Side-chain swaps in an antibody Fv designed against DhaM

The target is the dihydroxyacetone kinase phosphoryl donor subunit DhaM from Bacillota.

Target sequence: MVGIVVVSHSFDLAKDIKKLCKEIASNAHIAAAGGTEDGRFGTDVKRIIDAINEVYSEDGVIIIFDMGSAYNSAEMAVDCIDECKKDKIEIIDTAFVEGSLTAAVEAGIGKNIDEIKRILNTMCLNKMP

Starting Fv, with heavy (HC) and light (LC) chains each numbered sequentially: VH: EVQLVESGGGLVQPGGSLRLSCAASGFTSPDGQDHWVRQSPGKGLEWVARIIVKYNFVRYADSVKGRFTISADTSKNTAYLQMNSLRAEDTAIYYCSRSESRFRRGMEYWGQGTLVTVSS VL: DIQMTQSPILLSASVGDRVTITCRASQDVERKVAWYQQRTNGSPRLLIYSATNLYSGVPSRFSGSRSGTDFTLTISSLQPEDEADYYCQQSYRGTLTFGAGTKVEIK

A model of the two together, with the target as the first chain:
Amino acid sequence: MVGIVVVSHSFDLAKDIKKLCKEIASNAHIAAAGGTEDGRFGTDVKRIIDAINEVYSEDGVIIIFDMGSAYNSAEMAVDCIDECKKDKIEIIDTAFVEGSLTAAVEAGIGKNIDEIKRILNTMCLNKMP
Amino acid sequence: EVQLVESGGGLVQPGGSLRLSCAASGFTSPDGQDHWVRQSPGKGLEWVARIIVKYNFVRYADSVKGRFTISADTSKNTAYLQMNSLRAEDTAIYYCSRSESRFRRGMEYWGQGTLVTVSS
Amino acid sequence: DIQMTQSPILLSASVGDRVTITCRASQDVERKVAWYQQRTNGSPRLLIYSATNLYSGVPSRFSGSRSGTDFTLTISSLQPEDEADYYCQQSYRGTLTFGAGTKVEIK
């Protein structure tokens, strides 16, 4: 099953998006990476790496982010993760709420990473810096 | 002004070891990425290794993996490249460079290079 | 392994000419391409980052562009001090690869 990581500047927003996704797709493999190490608004590369490793499988991982600076942190996390995993990880520019819900549902019904990416690209917001 | 100065190059026999240093001045941020890039005589540039000092995350080119180790000492603002099991094809000028990972602007600062010659 | 195929290998031009150097990536690397200048006996110098962004202190005659996996460095009006080797470099997913280089000579 494709794993899903939601990255937000807000710890609580990432957590609540994960919670909402689990309500709709109870079997989804989803992890939240929000906020900084010291609890402020921002992102943490180590938290993103840990979230990727939590949901990683041979089916890959999709990362969805709230804003452009969260993209930079997600990109660094992928740059730093084990080389055997990096090619199965996709960072997708899509609507944060609607895209996360869609990804969770589609992963839960067994869609592969390319099928999900195609759907998520229809909601692209050009958030990548 | 930001400056990077490499040292530790020299002549070494195959199978030998060298440790290169990259001393930085004018830098205050621990968040950058330190790189080593080499250039063989009459050839182009080849990336060798990178460290993100804040997290101690390292990555190596396949050609040096298992033989070279990149590290950093934040108290000395210095990055190192430990080169073991040296081969003739490792002969090159070795540059250190730095990029700001937060801004992702490529390799913004470069040293002058240090020559490593691996020959019998 | 991502290959950066750079062309031409050698370019000879006159002062004032418009010069174009290209790199083709073997796969999608997004906008993660930088361009470097290296003068004889000098260290590399960053010119362009993120495919199109001019680095601070670099003359405005330098520009970068992207079309899919094709990347271009342009010098709008070649100057004598632009005689150098030029390299593209991709940084997609933490793996870095340089092109083979282009030598630009003044006629």

Nothing here comes from a binding experiment; every structure and outcome is a computed prediction.

The first variant swaps LC R31, a CDR-L1 residue with no lasting contact with the target, for proline. Is LC R31P predicted to enhance affinity, reduce it, or be neutral?

It is predicted to reduce affinity, and the starting design stays. The modelled complex is too uncertain to show new contacts. Proline restricts the backbone, so it may disturb the neighbouring LC E30 and LC K32, which both hydrogen-bond to target Y71.

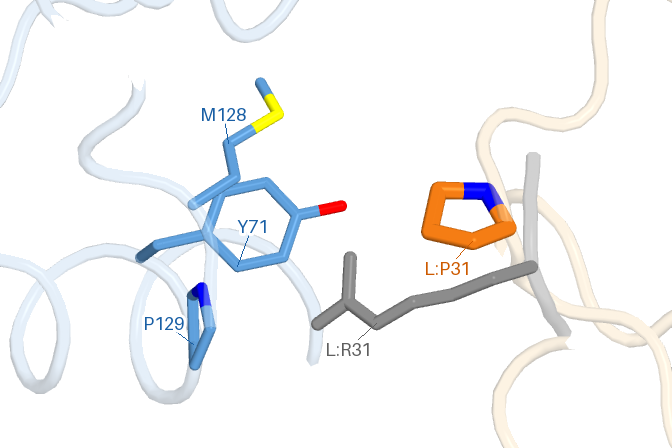
LC R31P near target Y71, M128 and P129, with the old side chain gray, the new one orange and target residues blue. Throughout, dashed lines are the polar contacts of just the one model drawn; the text counts only contacts that most of the models share.

HC R104, in CDR-H3, lies against target N72 and E75 and forms salt bridges with target E75 and D79. Is HC R104P predicted to improve on the starting design?

No, it is a step backward and is dropped. No reliable binding arrangement emerges. Proline cannot replace the arginine's charge pairing with this acidic helix, which probably matters in this design.

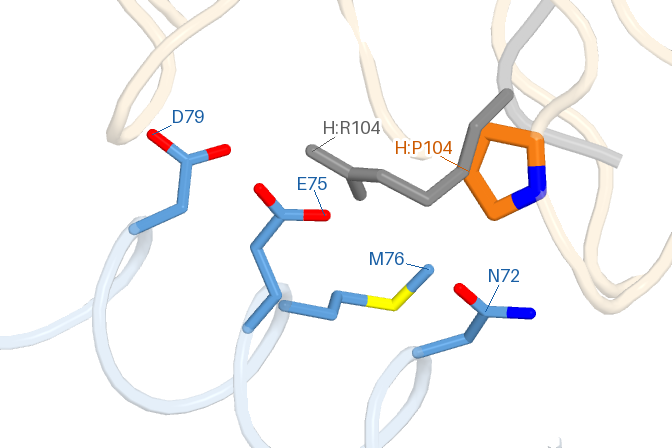
HC R104P with target N72, E75, M76 and D79.

LC R93, in CDR-L3, touches target V78, hydrogen-bonds with the backbone of K86 and I89, and forms a salt bridge with E90. Is LC R93K a gain-of-affinity swap?

Yes, predicted affinity improves, and this becomes the best design so far. Lysine keeps those partners and also rests against target K86, while HC S101 gains contact with target M76. The slimmer side chain may fit this site better while still supplying a positive charge.

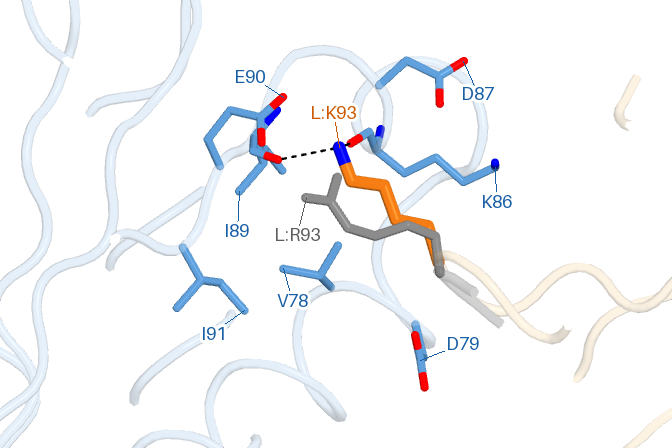
LC R93K with target V78, K86, I89 and E90.

HC F57, in CDR-H2, sits against target I49 and C80, and HC S101, in CDR-H3, touches target M76. Should a variant combining HC F57S and HC S101L be prioritized?

Yes, predicted binding rises, and both swaps are carried forward. HC S57 retains only the C80 contact, and HC L101 stays on M76. HC Y55 takes over contact with target M76 and C80 from HC I52. A smaller residue at HC 57 may let the tyrosine settle in, and leucine suits a greasy methionine, but neither swap can be credited alone.

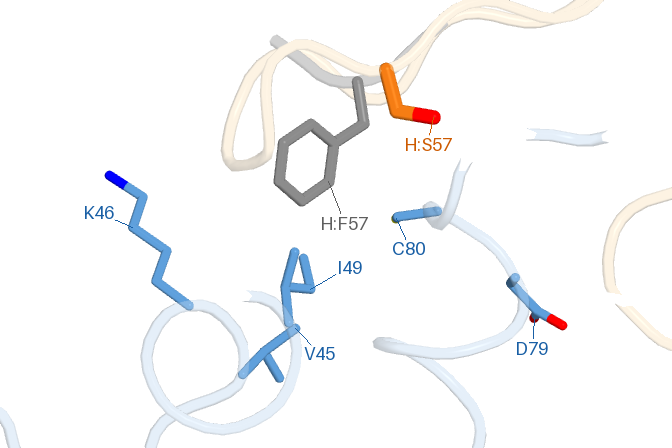
HC F57S with target V45, K46, I49, D79 and C80.

LC G94, in CDR-L3, hydrogen-bonds through its backbone to target D79. What is LC G94D predicted to do to complex formation?

Complex formation is predicted to be strongly disfavoured, so glycine stays. The aspartate gains a salt bridge with target K86, but it presses against the like-charged D79 and the backbone hydrogen bond disappears. LC E30 also loses target Y71, and LC K93 loses target V78. Crowding and repulsion probably outweigh the new charge pair.

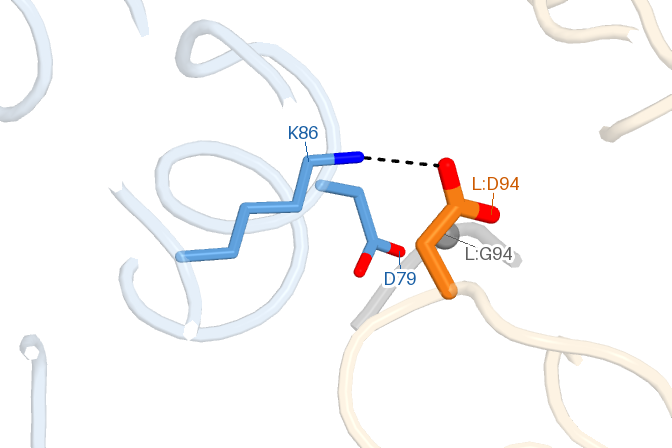
LC G94D with target D79 and K86.

In the best design so far, HC R104 has only its salt bridge with target E75. LC E30 hydrogen-bonds to target Y71 and lies near the similarly charged E75. How would you classify the predicted effect on affinity of HC R104F together with LC E30D?

It is about neutral, and neither swap is kept. The phenylalanine makes no persistent contact, the aspartate behaves as the glutamate did, and HC Y55 picks up target I49. The lost salt bridge seems dispensable here, although the paired swaps could mask each other.

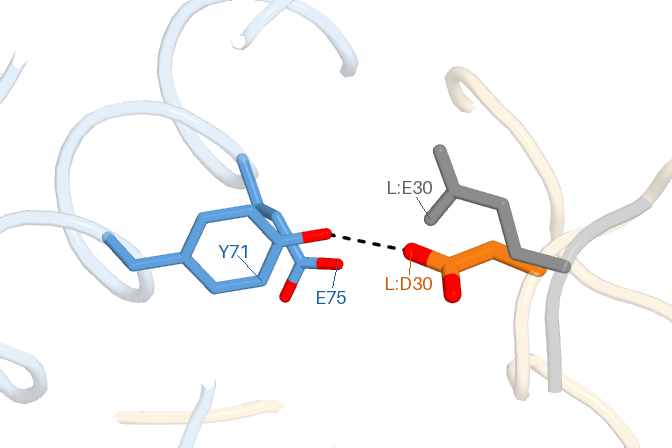
LC E30D with target Y71 and E75.

LC K32, in CDR-L1, lies against target E75 and forms a salt bridge with it. Is LC K32H predicted to improve on the best design so far?

No, the two are roughly equal, and lysine remains. Histidine, usually uncharged, hydrogen-bonds to E75 instead, which appears to be an adequate substitute.

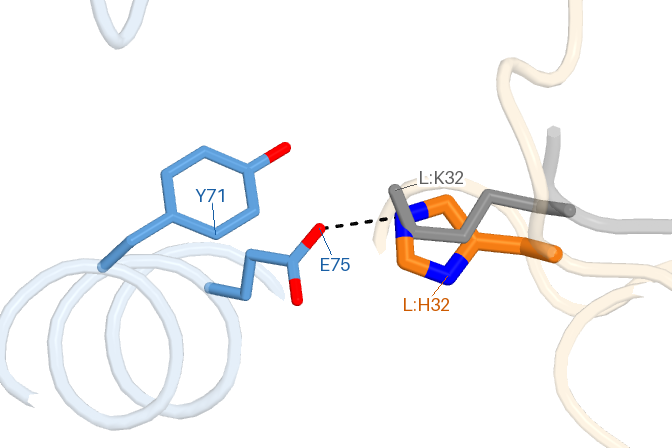
LC K32H with target Y71 and E75.

HC R104P now returns in the current design, where the arginine's partner is target E75. Is it a gain-of-affinity swap in this setting?

No, predicted affinity is about unchanged, and the swap is not kept. Proline has no regular contact with the target. Its earlier cost may reflect how much more the arginine did in the starting design, where it also engaged target N72 and D79. The same swap can fare differently once its surroundings change.

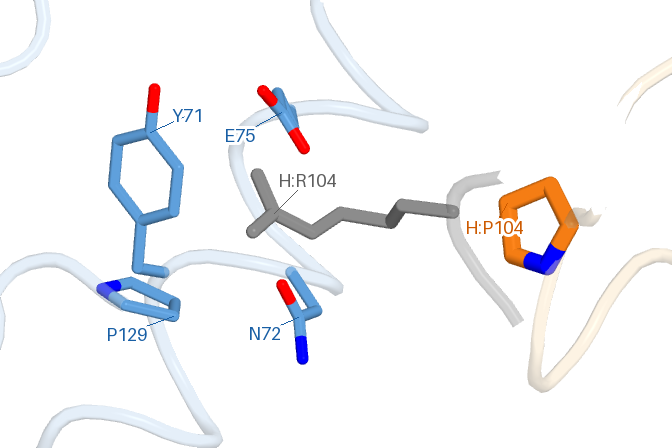
HC R104P with target Y71, N72, E75 and P129.

HC Y55, in CDR-H2, rests against target V45, K46, M76 and C80. Should HC Y55I be prioritized when choosing binders to make?

No, predicted binding falls sharply, and tyrosine stays. Isoleucine reaches only C80. HC I52 regains target M76, but HC K65 loses its salt bridge with target E83 and LC E30 loses target Y71. The broad aromatic ring probably spans this largely hydrophobic patch in a way that a shorter, branched side chain cannot.

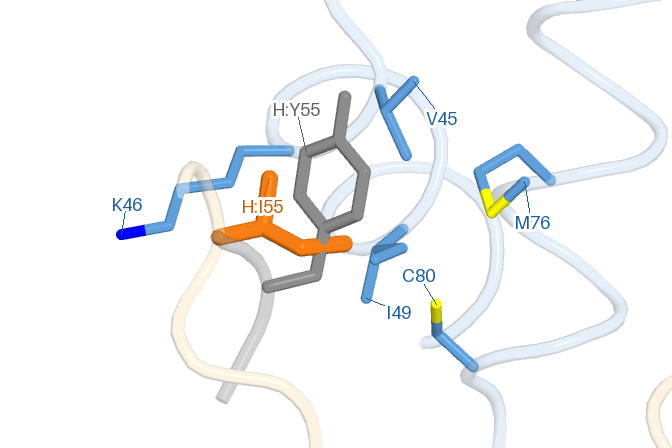
HC Y55I with target V45, K46, I49, M76 and C80.

HC S57 touches target C80. What outcome would you predict for complex formation with HC S57D?

It is predicted to be disfavoured, so serine is retained. Aspartate still touches C80, and HC R59 gains a hydrogen bond to that residue's backbone, but the salt bridge between HC K65 and target E83 is lost. A larger, negatively charged side chain may sit poorly so near target D79.

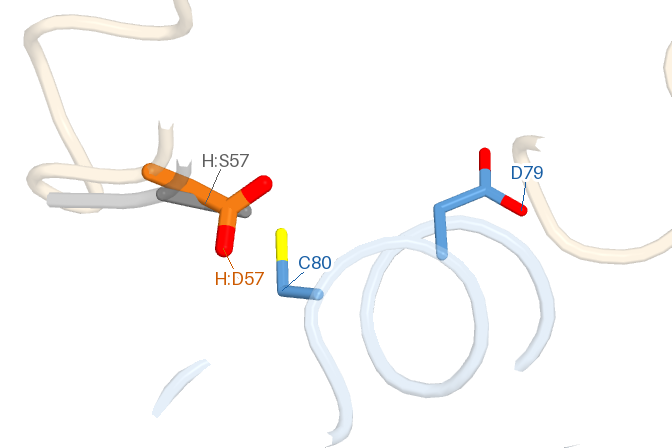
HC S57D with target D79 and C80.

LC E30 still hydrogen-bonds to target Y71 while sitting near E75. Taken alone, is LC E30D predicted to be affinity-enhancing, affinity-reducing or neutral?

It is essentially neutral and is not adopted. Aspartate preserves both the hydrogen bond and the closeness to a like charge, so shortening the side chain apparently changes little.

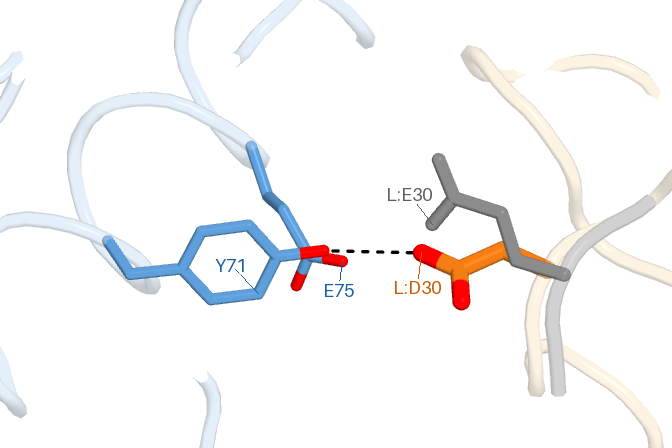
LC E30D with target Y71 and E75.

HC R102, in CDR-H3, has no sustained contact with the target. Is HC R102E expected to improve on the best design so far?

Yes, it is a predicted improvement and is carried forward. The glutamate makes no sustained contact either, but HC R105 gains a salt bridge with target E75, and HC R59 gains a hydrogen bond to the backbone of target V78. The effect seems indirect: reversing a charge in this arginine-rich loop may reposition its neighbours.

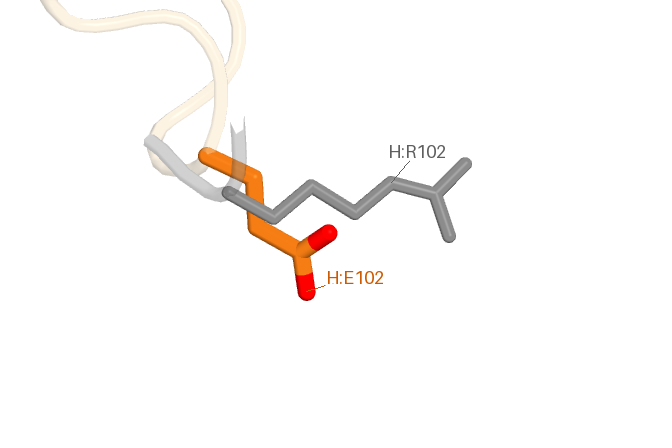
HC R102E, with no target residue close enough to be drawn.

HC S57 now both touches target C80 and hydrogen-bonds to its backbone. Is HC S57T a gain-of-affinity swap?

No, it reduces predicted affinity, and serine stays. Threonine keeps both interactions, while HC R59 loses contact with target E83. The local contacts do not explain the drop, though this result and the aspartate one suggest little spare room in the present arrangement.

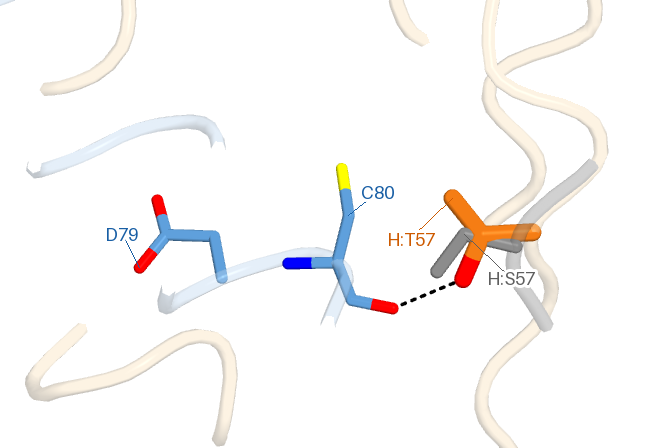
HC S57T with target D79 and C80.

LC E30 bonds to target Y71 beside the like-charged E75, and LC K32 lies against E75 in a salt bridge. Should LC E30R combined with LC K32R be prioritized?

Yes, predicted binding rises, and both swaps are kept. LC R30 gives up Y71, hydrogen-bonds to the backbone of target I91 and lies against M128. LC R32 holds on to E75 and adds a salt bridge with target D79. Removing a repulsion and pairing more fully with the acidic helix could both help, but their contributions cannot be separated.

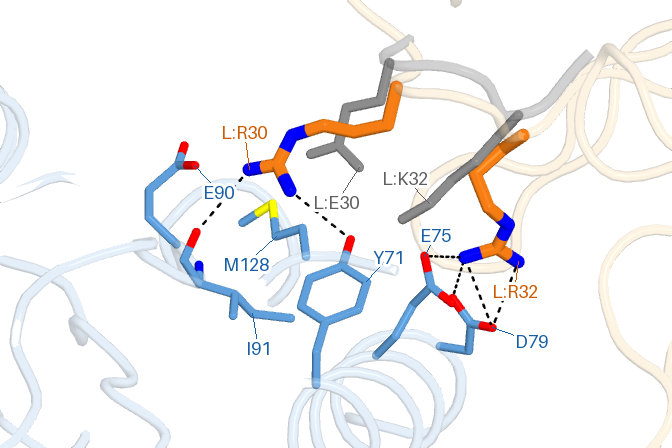
LC E30R and LC K32R with target Y71, E75, D79, I91 and M128.

This variant is the best overall, carrying HC F57S, S101L and R102E with LC E30R, K32R and R93K. It is predicted to bind far better than the starting design, and its interface is modelled with confidence.

Final sequence: VH: EVQLVESGGGLVQPGGSLRLSCAASGFTSPDGQDHWVRQSPGKGLEWVARIIVKYNSVRYADSVKGRFTISADTSKNTAYLQMNSLRAEDTAIYYCSRSELEFRRGMEYWGQGTLVTVSS VL: DIQMTQSPILLSASVGDRVTITCRASQDVRRRVAWYQQRTNGSPRLLIYSATNLYSGVPSRFSGSRSGTDFTLTISSLQPEDEADYYCQQSYKGTLTFGAGTKVEIK

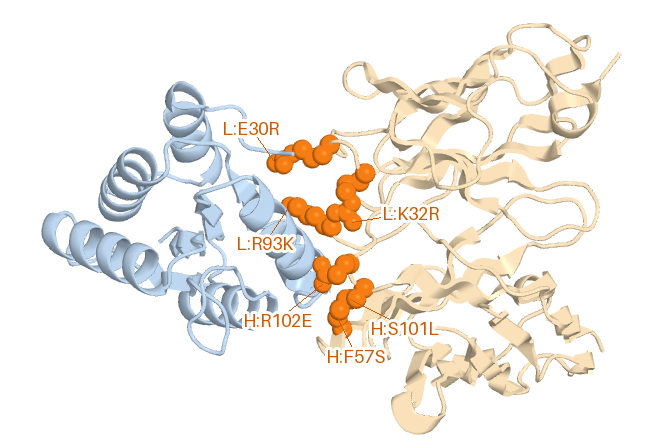
The whole final complex, with the target pale blue, the binder pale orange and side chains that differ from the start as orange spheres.

The predictions favor a binder that meets this target's acidic residues with positive charge: LC R32 at E75 and D79, HC R105 at E75, HC K65 at E83, and lysine rather than arginine at LC 93 for E90. Long basic side chains also reach the target's backbone, with HC R50 at D79, HC R59 at V78, D79 and I81, and LC R30 at I91. The patch formed by target V45, K46, M76 and C80 suits a broad aromatic side chain at HC 55, with a small serine nearby at HC 57. Glycine is preferred at LC 94, where the binder's backbone meets target D79.

The predictions argue against aspartate at LC 94, isoleucine at HC 55, aspartate or threonine at HC 57, and proline at LC 31. HC 104 tolerates replacement when it holds only the bridge to target E75, but the final arginine engages target N72 and M76, so that tolerance may not carry over. More positive charge is not favored everywhere: at HC 102, away from direct contact, glutamate is predicted to do better than arginine.